# Nanobody design against a bacterial ferredoxin family protein

The target is a bacterial ferredoxin family protein: MRATVTIDQELCKGCLLCVPVCPPRVLVMSEAVNRKGYRYPLLFDGCTGCELCAKVCPDFCFEVYREPNPRAASRGERVA

The starting nanobody, numbered sequentially rather than by an antibody scheme: QVQLQESGGGLVQAGGSLRLSCAASGRGFRPNRMGWYRQAPGKERELVATISRRGRTDYADSVRGRFTIARDNAKNTVYLQMNSLNPEDTAVYYCNAIAIDYERRLAREYWGQGTQVTVSS

This is the structural model for those sequences.
């Protein structure tokens, strides 16, 4: 399975729910803060695309976008 | 203290190519991810490409197939090969690196000062 996860850092209020729920533990909070003054999550290698972070986030910071079949996207195909 | 230094920007005609480089200074600095962002006049900064220490890459749809990101971990340097450039690629390109402080369990972001890329028609 291949997925792209987008994080809207400015929506985050620093609740930390997403960090422990991530099975491979590839979410780490930033040292920096967003405009509201909260640390926000950053995603690193090892994401499995499970969407648990999106499901638990009370501020809807996560969007999980699944890419099309890699074979179908091998030449000239774009997902808009 | 960590610093990111971009190079390779400039003026190029449409259809041309440029190669950007970004070297990270700092003894023992081993970023978990490096990448490139860009910001065109009047637009928000957008992701161009990232590469992890293990070589996993990700690209914005607008550059996929035309740009290639590569990384030399021994030199702490990331490269962006930009082919088939068009005027919409005109922007300031910023190098980015992210490193995890495992003791503090926090991730720190580092940014370069940016390099201008201008694509003329």
């Amino acid at each position: 399975m291949r997925a792209t996860v987008t994080i809207d850092q400015e929506l985050c209020k620093g609740c930390l729910l997403c960090v422990p729920v991530c099975p491979p533990r590839v979410l780490v909070m930033s040292e920096a803060v967003n405009r509201k003054g909260y640390r926000y999550p950053l995603l690193f290698d090892g994401c499995t695309g499970c969407e648990l972070c999106a499901k638990v986030c009370p501020d809807f910071c996560f969007e999980v976008y699944r890419e099309p079949n890699p074979r179908a996207a091998s030449r000239g195909e774009r997902v808009a | 203290q960590v610093q990111l230094q971009e190079s390779g920007g400039g003026l190029v005609q449409a259809g041309g190519s440029l190669r950007l480089s970004c070297a990270a200074s700092g003894r023992g600095f081993r970023p978990n991810r490096m990448g490139w962002y860009r910001q065109a006049p009047g637009k928000e900064r957008e992701l161009v490409a990232t590469i992890s220490r293990r070589g996993r890459t990700d690209y914005a749809d607008s550059v996929r197939g035309r740009f290639t990101i590569a990384r030399d971990n021994a030199k702490n340097t990331v490269y962006l090969q930009m082919n088939s450039l068009n005027p919409e690629d005109t922007a300031v390109y910023y190098c980015n690196a992210i490193a995890i402080d495992y003791e503090r369990r926090l991730a720190r972001e580092y940014w370069g000062q940016g390099t201008q890329v201008t694509v003329s028609s």

All structures and outcomes are computed rather than measured, with each effect reflecting how a predicted interface scores.

## 1. Asp58→Lys, Ile100→Pro, Glu109→Arg

In the binder's CDR3, Ile100 rests on target Val28 and Phe44, and Glu109 on target Leu42. Asp58, in CDR2, has no consistent partner. The mutant is far inferior by the score, so the starting design remains the parent, the design on which mutants are built. No reliable binding mode emerges. Proline may distort the loop, but either charge reversal could also be responsible.

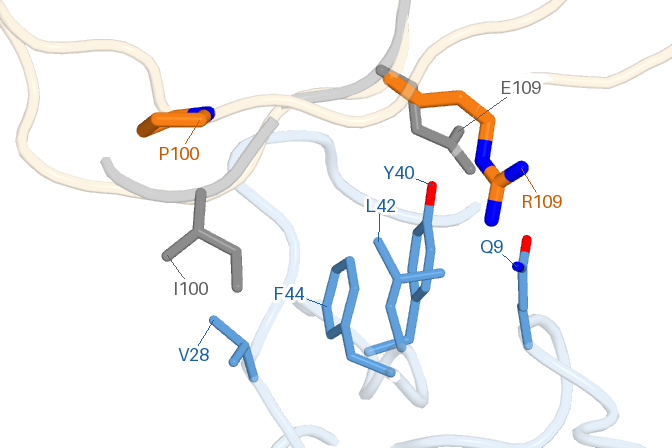
Glu109→Arg and Ile100→Pro overlaid on the parent's pose near target Val28, Leu42 and Phe44, with old side chains gray, new ones orange and target residues blue. Each close-up shows one of several predicted models, with close polar atoms joined by dashes; the discussion ignores those that don't recur across predictions.

## 2. Arg105→Gln, Leu106→Val

In CDR3, Arg105 only grazes the target, while Leu106 lies against target Met29, Glu31 and Arg39. Predicted binding is reduced. Gln105 stays peripheral, Val106 reaches only Glu31, and binder Arg104 loses its salt bridge to that glutamate. Valine is probably too short to span the patch.

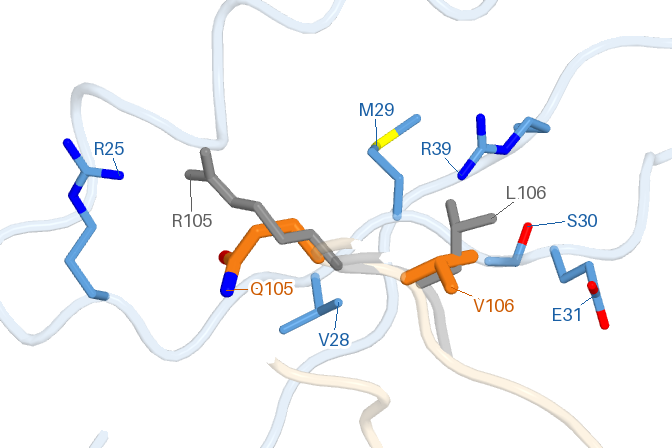
Leu106→Val and Arg105→Gln beside target Val28, Met29, Glu31 and Arg39.

## 3. Leu106→Glu, Glu109→Leu

Binder Leu106 covers target Met29, Glu31 and Arg39, and binder Glu109 touches target Leu42. The calculation strongly disfavors this exchange and cannot place the nanobody with confidence. A carboxylate at 106 might be repelled by Glu31, though removing the one at 109 may matter too.

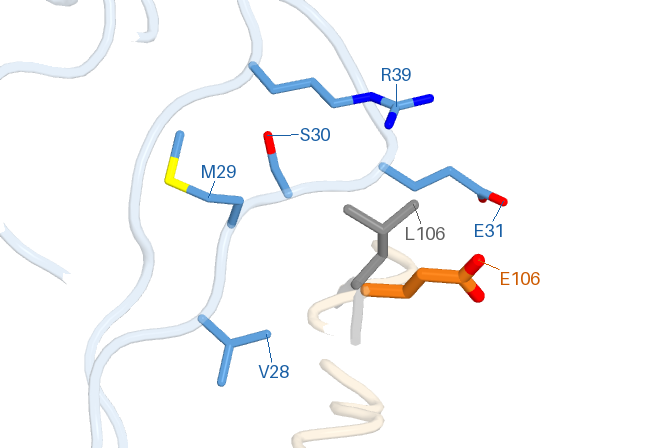
Leu106→Glu on the parent's pose, near target Met29, Glu31 and Arg39.

## 4. Arg54→Lys, Thr57→Leu, Ile98→Val

In CDR2, Arg54 brushes target Asp45 and Thr57 makes no lasting contact. Ile98, in CDR3, sits on target Leu42 and Phe44. Predicted binding is improved, and this mutant becomes the parent.

Lys54 remains marginal, and Val98 keeps only Phe44. Leu57 forms a backbone hydrogen bond with target Arg2, binder Asp58 gains a salt bridge to the same arginine, and binder Glu109 now leans on target Tyr40. Anchoring CDR2 at Arg2 plausibly helps, although no single replacement can take the credit.

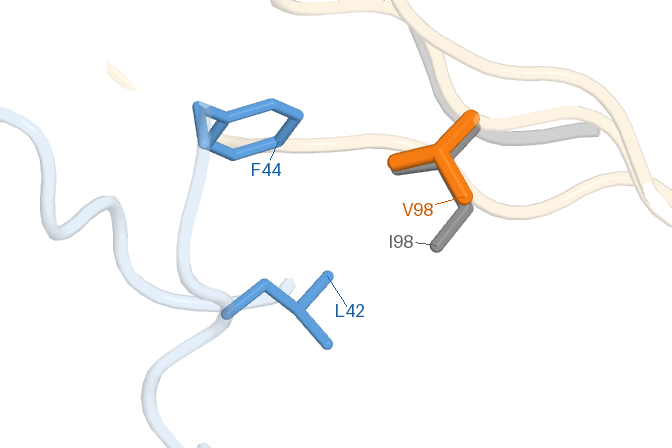
Ile98→Val next to target Leu42 and Phe44.

## 5. Arg104→Trp, Ala107→Gln

Binder Arg104 pairs with target Glu31, close to the like charge of target Arg39. Ala107, also in CDR3, nestles against target Val28 and Phe44 and hydrogen-bonds, backbone to backbone, with target Met29 and Glu31. By the score, the mutant is greatly inferior, and its placement is uncertain. Glutamine may push the paired backbones apart, while tryptophan cannot supply the salt bridge.

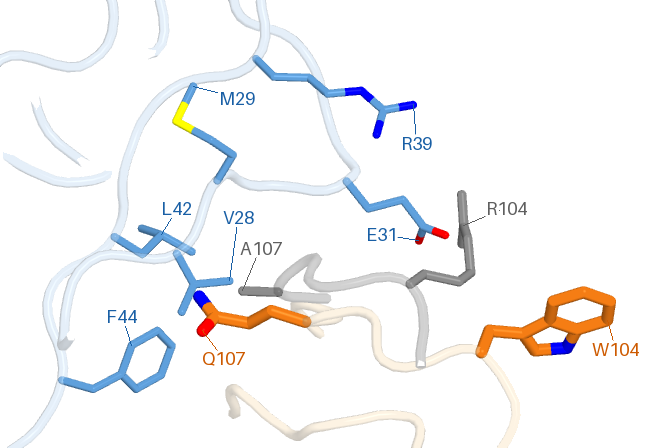
Ala107→Gln and Arg104→Trp on the parent's pose, with target Val28, Met29, Glu31, Arg39 and Phe44.

## 6. Tyr59→Ser, Arg104→Gln, Glu109→Ser

Tyr59 in CDR2 has no regular partner, and binder Arg104 bridges to target Glu31. Binder Glu109 touches target Tyr40 and Leu42, hydrogen-bonding to the tyrosine. Predicted binding is sharply reduced, with no dependable complex to inspect. Losing two charged CDR3 side chains that engage the target is a likely cause.

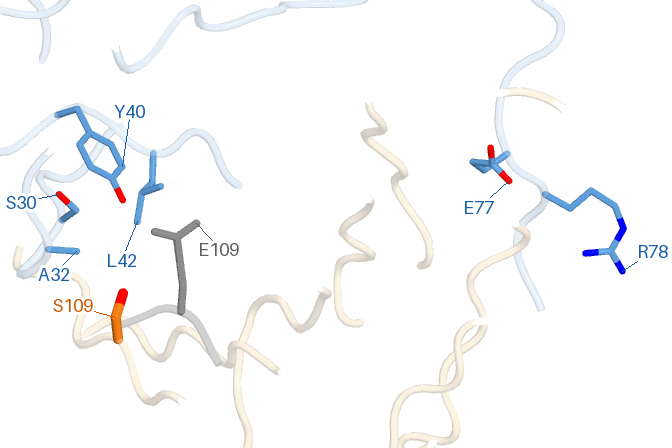
Glu109→Ser with target Ser30, Ala32, Tyr40 and Leu42.

## 7. Arg33→Gly, Arg108→Ser

Arg33 in CDR1 hydrogen-bonds to the backbone of target Leu43, and Arg108 in CDR3 forms a salt bridge with target Glu31. The mutant is disfavored by the calculation. Ser108 hydrogen-bonds to Glu31, but Gly33 holds no stable contact. The nanobody shifts, and its Leu57 and Asp58 lose their bonds to target Arg2. The link to Leu43 may help set the binder's orientation.

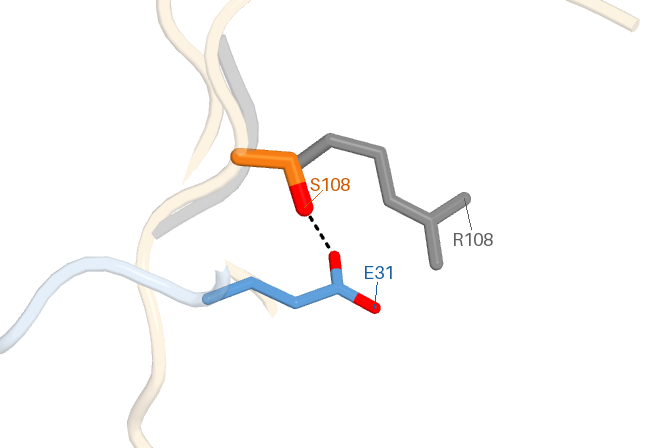
Arg108→Ser beside target Glu31.

## 8. Arg33→Lys, Arg108→Ile

The same binder arginines change, Arg33 at the backbone of target Leu43 and Arg108 at target Glu31. This mutant is superior by the score and becomes the parent.

Lys33 preserves the hydrogen bond, Ile108 rests against Glu31, and binder Ala107 adds contact with target Leu42. Together with mutant 7, this suggests that a long hydrogen-bond donor suits position 33, while packing can stand in for the salt bridge at 108. The two contributions cannot be separated.

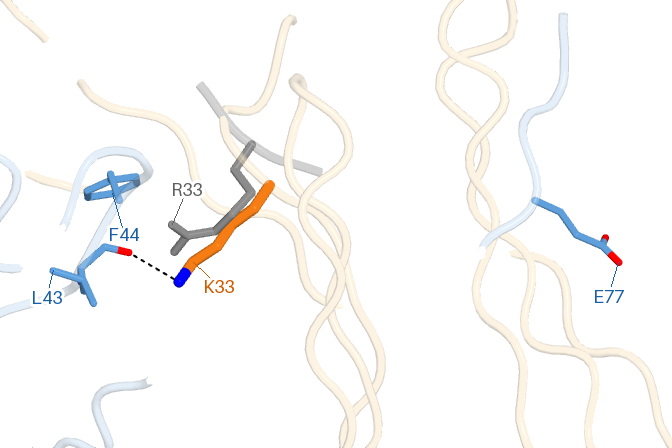
Arg33→Lys near target Leu43, Phe44 and Glu77.

## 9. Arg104→Ile, Ala107→Arg

Binder Arg104 pairs with target Glu31, while binder Ala107 fits among target Val28, Leu42 and Phe44. The calculation heavily disfavors the mutant and finds no convincing arrangement. Arginine is probably too large and polar for alanine's hydrophobic niche, and isoleucine gives up the salt bridge.

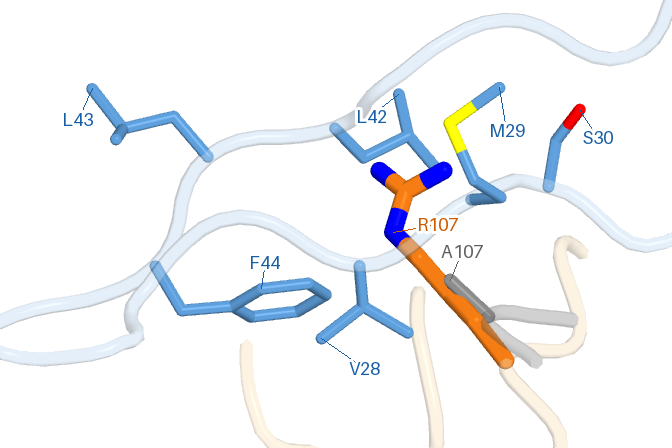
Ala107→Arg on the parent's pose, among target Val28, Leu42 and Phe44.

## 10. Leu57→Ile, Ala107→Leu

Binder Leu57 makes a backbone hydrogen bond with target Arg2, and binder Ala107 pairs with the backbone of target Met29 and Glu31. Predicted binding is greatly reduced, and the docking is unresolved. Since hydrophobic leucine fares like glutamine and arginine, size seems the common problem at 107, though each came with another replacement.

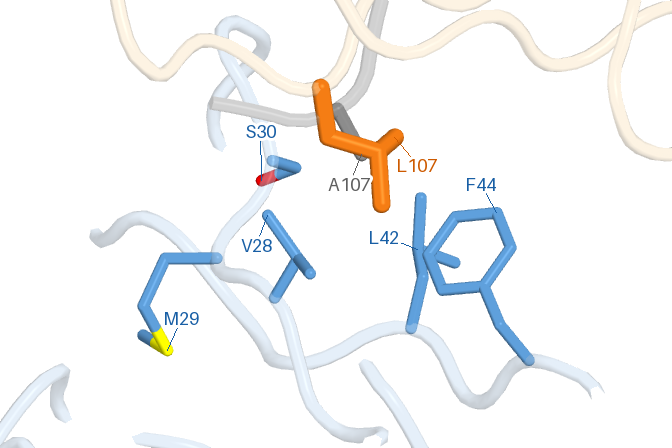
Ala107→Leu on the parent's pose, facing target Val28, Met29, Leu42 and Phe44.

## 11. Asp58→Asn, Glu109→Arg

Binder Asp58 forms a salt bridge with target Arg2, and binder Glu109 engages target Tyr40 and Leu42. The result is far inferior by the score, without a trustworthy pose. Both replacements could contribute: asparagine has no charge to offer Arg2, and an arginine side chain cannot accept a hydrogen bond from Tyr40.

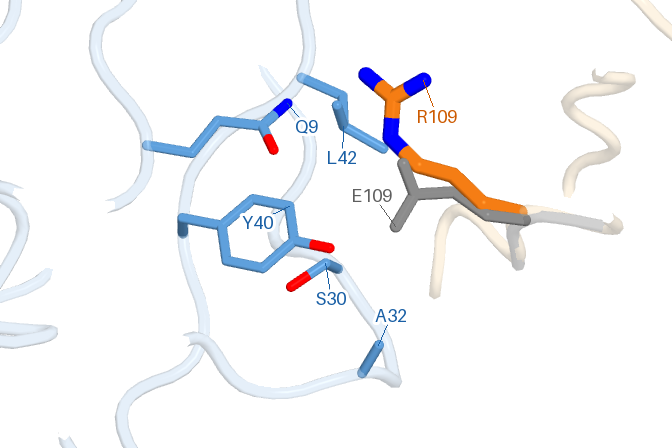
Glu109→Arg on the parent's pose, near target Gln9, Tyr40 and Leu42.

## 12. Arg56→Gln, Leu57→Gln, Glu109→Met

In CDR2, Arg56 lies against target Arg2 despite their like charges and bonds to the backbone of target Ala3. Binder Leu57 and Glu109 bond to target Arg2 and Tyr40, respectively. The combination is strongly disfavored by the calculation, which settles on no clear pose. Methionine offers length without a carboxylate, hinting that packing alone is insufficient at 109, but the CDR2 replacements cloud that reading.

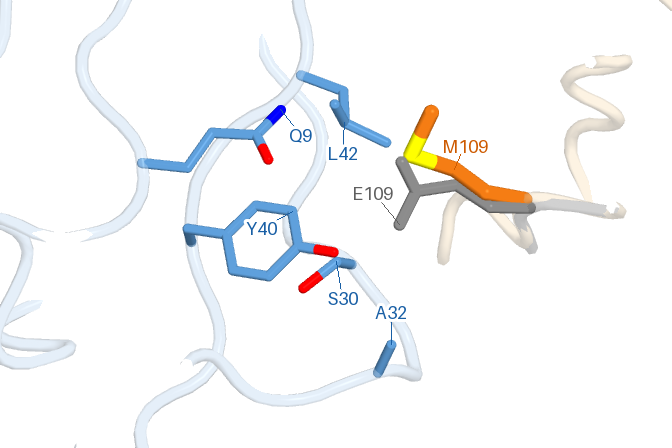
Glu109→Met on the parent's pose, beside target Tyr40 and Leu42.

## 13. Asn32→Arg, Arg56→Trp, Leu106→Trp

Asn32 in CDR1 touches target Phe44, binder Arg56 meets target Arg2 and Ala3, and binder Leu106 spans target Met29, Glu31 and Arg39. Predicted binding is much reduced.

Arg32 retains Phe44, Trp56 lies on target Arg2 and Asp45 without the Ala3 bond, and Trp106 loses Met29. The binder moves, breaking its Asp58 salt bridge and lifting its Ile100 off target Val28. The added bulk probably prevents the parent's fit.

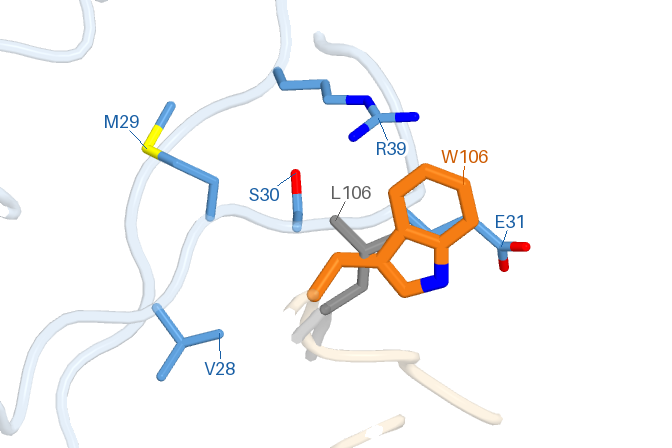
Leu106→Trp with target Met29, Glu31 and Arg39.

## 14. Ile100→Val, Arg105→Leu, Leu106→Ile

Binder Ile100 covers target Val28 and Phe44, binder Arg105 skims the surface, and binder Leu106 meets target Met29, Glu31 and Arg39. The score ranks this mutant as far inferior. Positions 100 and 105 keep their partners, but Ile106 retains only Glu31, and binder Arg104 no longer packs against that residue. Branching close to the backbone, as in isoleucine and valine, may suit position 106 poorly.

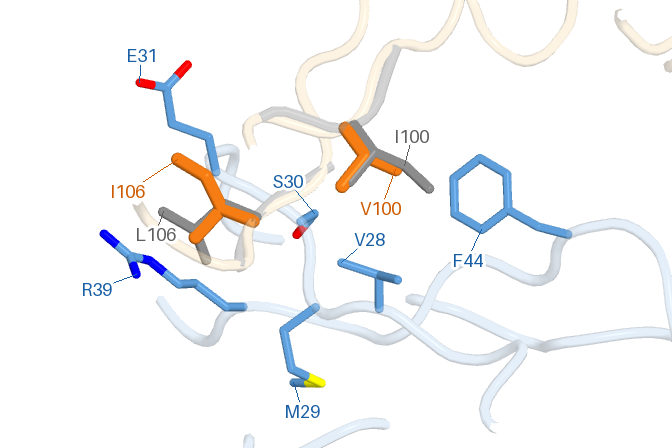
Leu106→Ile and Ile100→Val against target Val28, Met29, Glu31, Arg39 and Phe44.

## 15. Lys54→Ile, Leu57→Tyr, Leu106→Tyr

Binder Lys54 hardly reaches target Asp45, binder Leu57 bonds to target Arg2, and binder Leu106 occupies the patch around target Met29. The calculation disfavors the mutant by a wide margin. With no reliable geometry, contacts cannot explain the loss, though crowding by either new ring is possible.

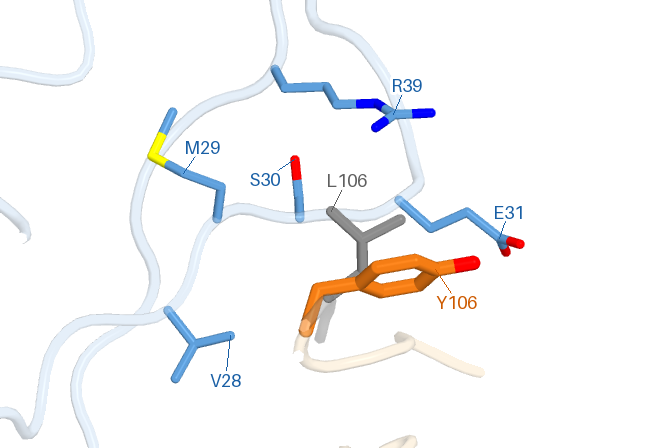
Leu106→Tyr on the parent's pose, near target Met29, Glu31 and Arg39.

## 16. Ile108→Pro, Glu109→Lys

Binder Ile108 leans on target Glu31, and binder Glu109 on target Tyr40 and Leu42. Predicted binding is severely reduced, leaving the complex ill defined. Proline could disturb the backbone pairing of neighboring Ala107, and lysine removes the hydrogen-bond acceptor facing Tyr40.

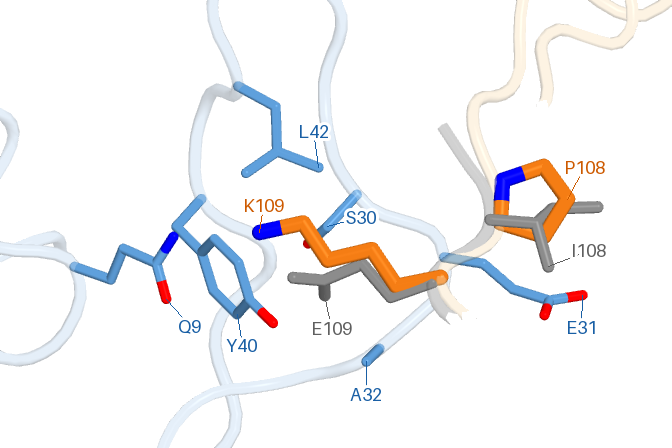
Glu109→Lys and Ile108→Pro on the parent's pose, with target Glu31, Tyr40 and Leu42.

## 17. Leu57→Ile, Leu106→Tyr

Binder Leu57 bonds to target Arg2, while binder Leu106 lies across target Met29, Glu31 and Arg39. The mutant is inferior by the score. Ile57 keeps the backbone bond, whereas Tyr106 touches only Glu31 and binder Arg104 loses its packing there. Tyrosine therefore seems the likelier cause. That a pose survives with Ile57 also points to Leu107 as the main trouble in mutant 10.

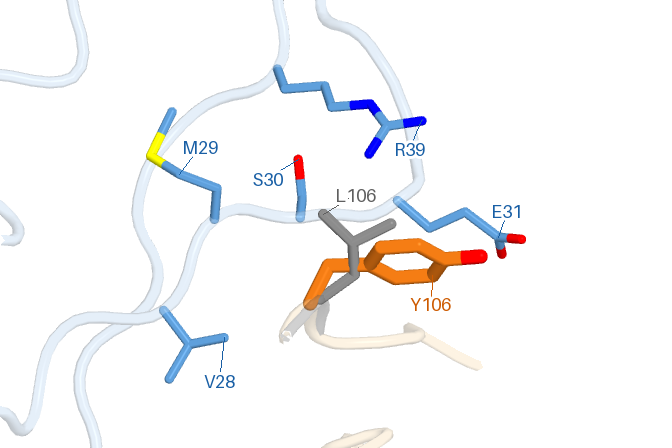
Leu106→Tyr beside target Met29, Glu31 and Arg39.

## 18. Leu106→Pro, Ile108→Leu

Both binder residues touch target Glu31, and Leu106 also reaches target Met29 and Arg39. The pair is heavily disfavored by the calculation, and no credible pose results. Proline probably sacrifices leucine's reach while constraining the backbone next to binder Ala107. The effect of Leu108 alone is unknown.

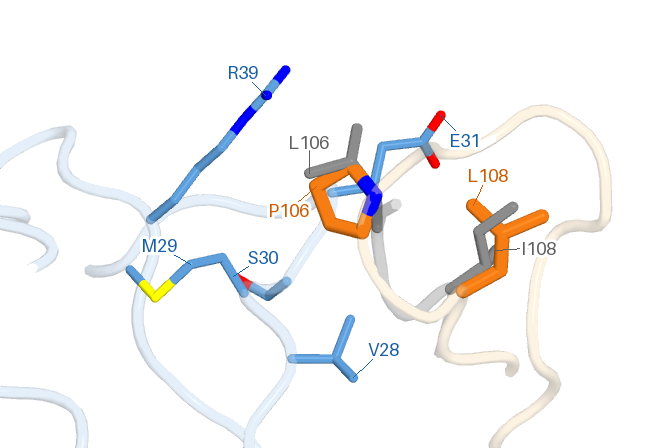
Leu106→Pro and Ile108→Leu on the parent's pose, near target Met29, Glu31 and Arg39.

## The final design and what the target asks of a binder

The best design overall is mutant 8: QVQLQESGGGLVQAGGSLRLSCAASGRGFRPNKMGWYRQAPGKERELVATISRKGRLDYADSVRGRFTIARDNAKNTVYLQMNSLNPEDTAVYYCNAVAIDYERRLAIEYWGQGTQVTVSS

It carries Arg33→Lys, Arg54→Lys, Thr57→Leu, Ile98→Val and Arg108→Ile. Predicted binding is improved over the start, and the interface is modelled with moderate confidence.

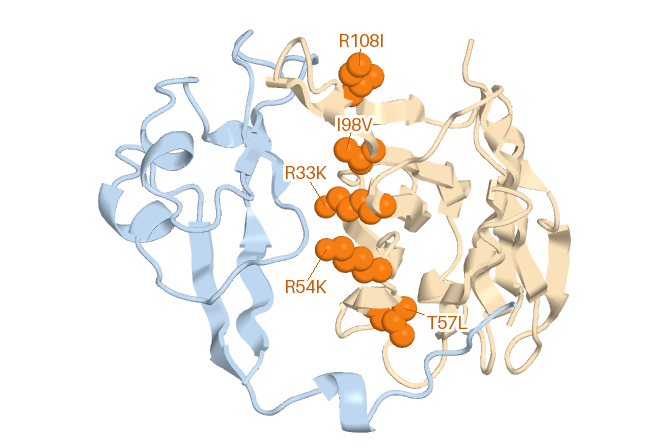
The whole final complex, with the target pale blue, the binder pale orange and side chains that differ from the start as orange spheres.

Because every mutant combines replacements, preferences at single positions are inferences. The predictions favor a CDR3 with a small residue, Ala107, pairing with the backbone of target Met29 and Glu31. Along with the binder's aliphatic Val98 and Ile100, it covers the hydrophobic patch of target Val28, Leu42 and Phe44. Leucine is preferred at binder position 106, where no alternative tried is seen to keep the Met29 contact. The calculation also favors binder Glu109 bonding to target Tyr40, and binder Arg104 offering target Glu31 a positive charge, while position 108 can be nonpolar.

Outside CDR3, the favored binder has a long donor such as Lys33 reaching the backbone of target Leu43. It holds target Arg2 through a backbone bond at position 57 and an acidic side chain at 58.

The predictions argue against enlarging binder Ala107, reshaping Leu106, removing the charges at 104 or 109, or putting proline into the contacting stretch of CDR3.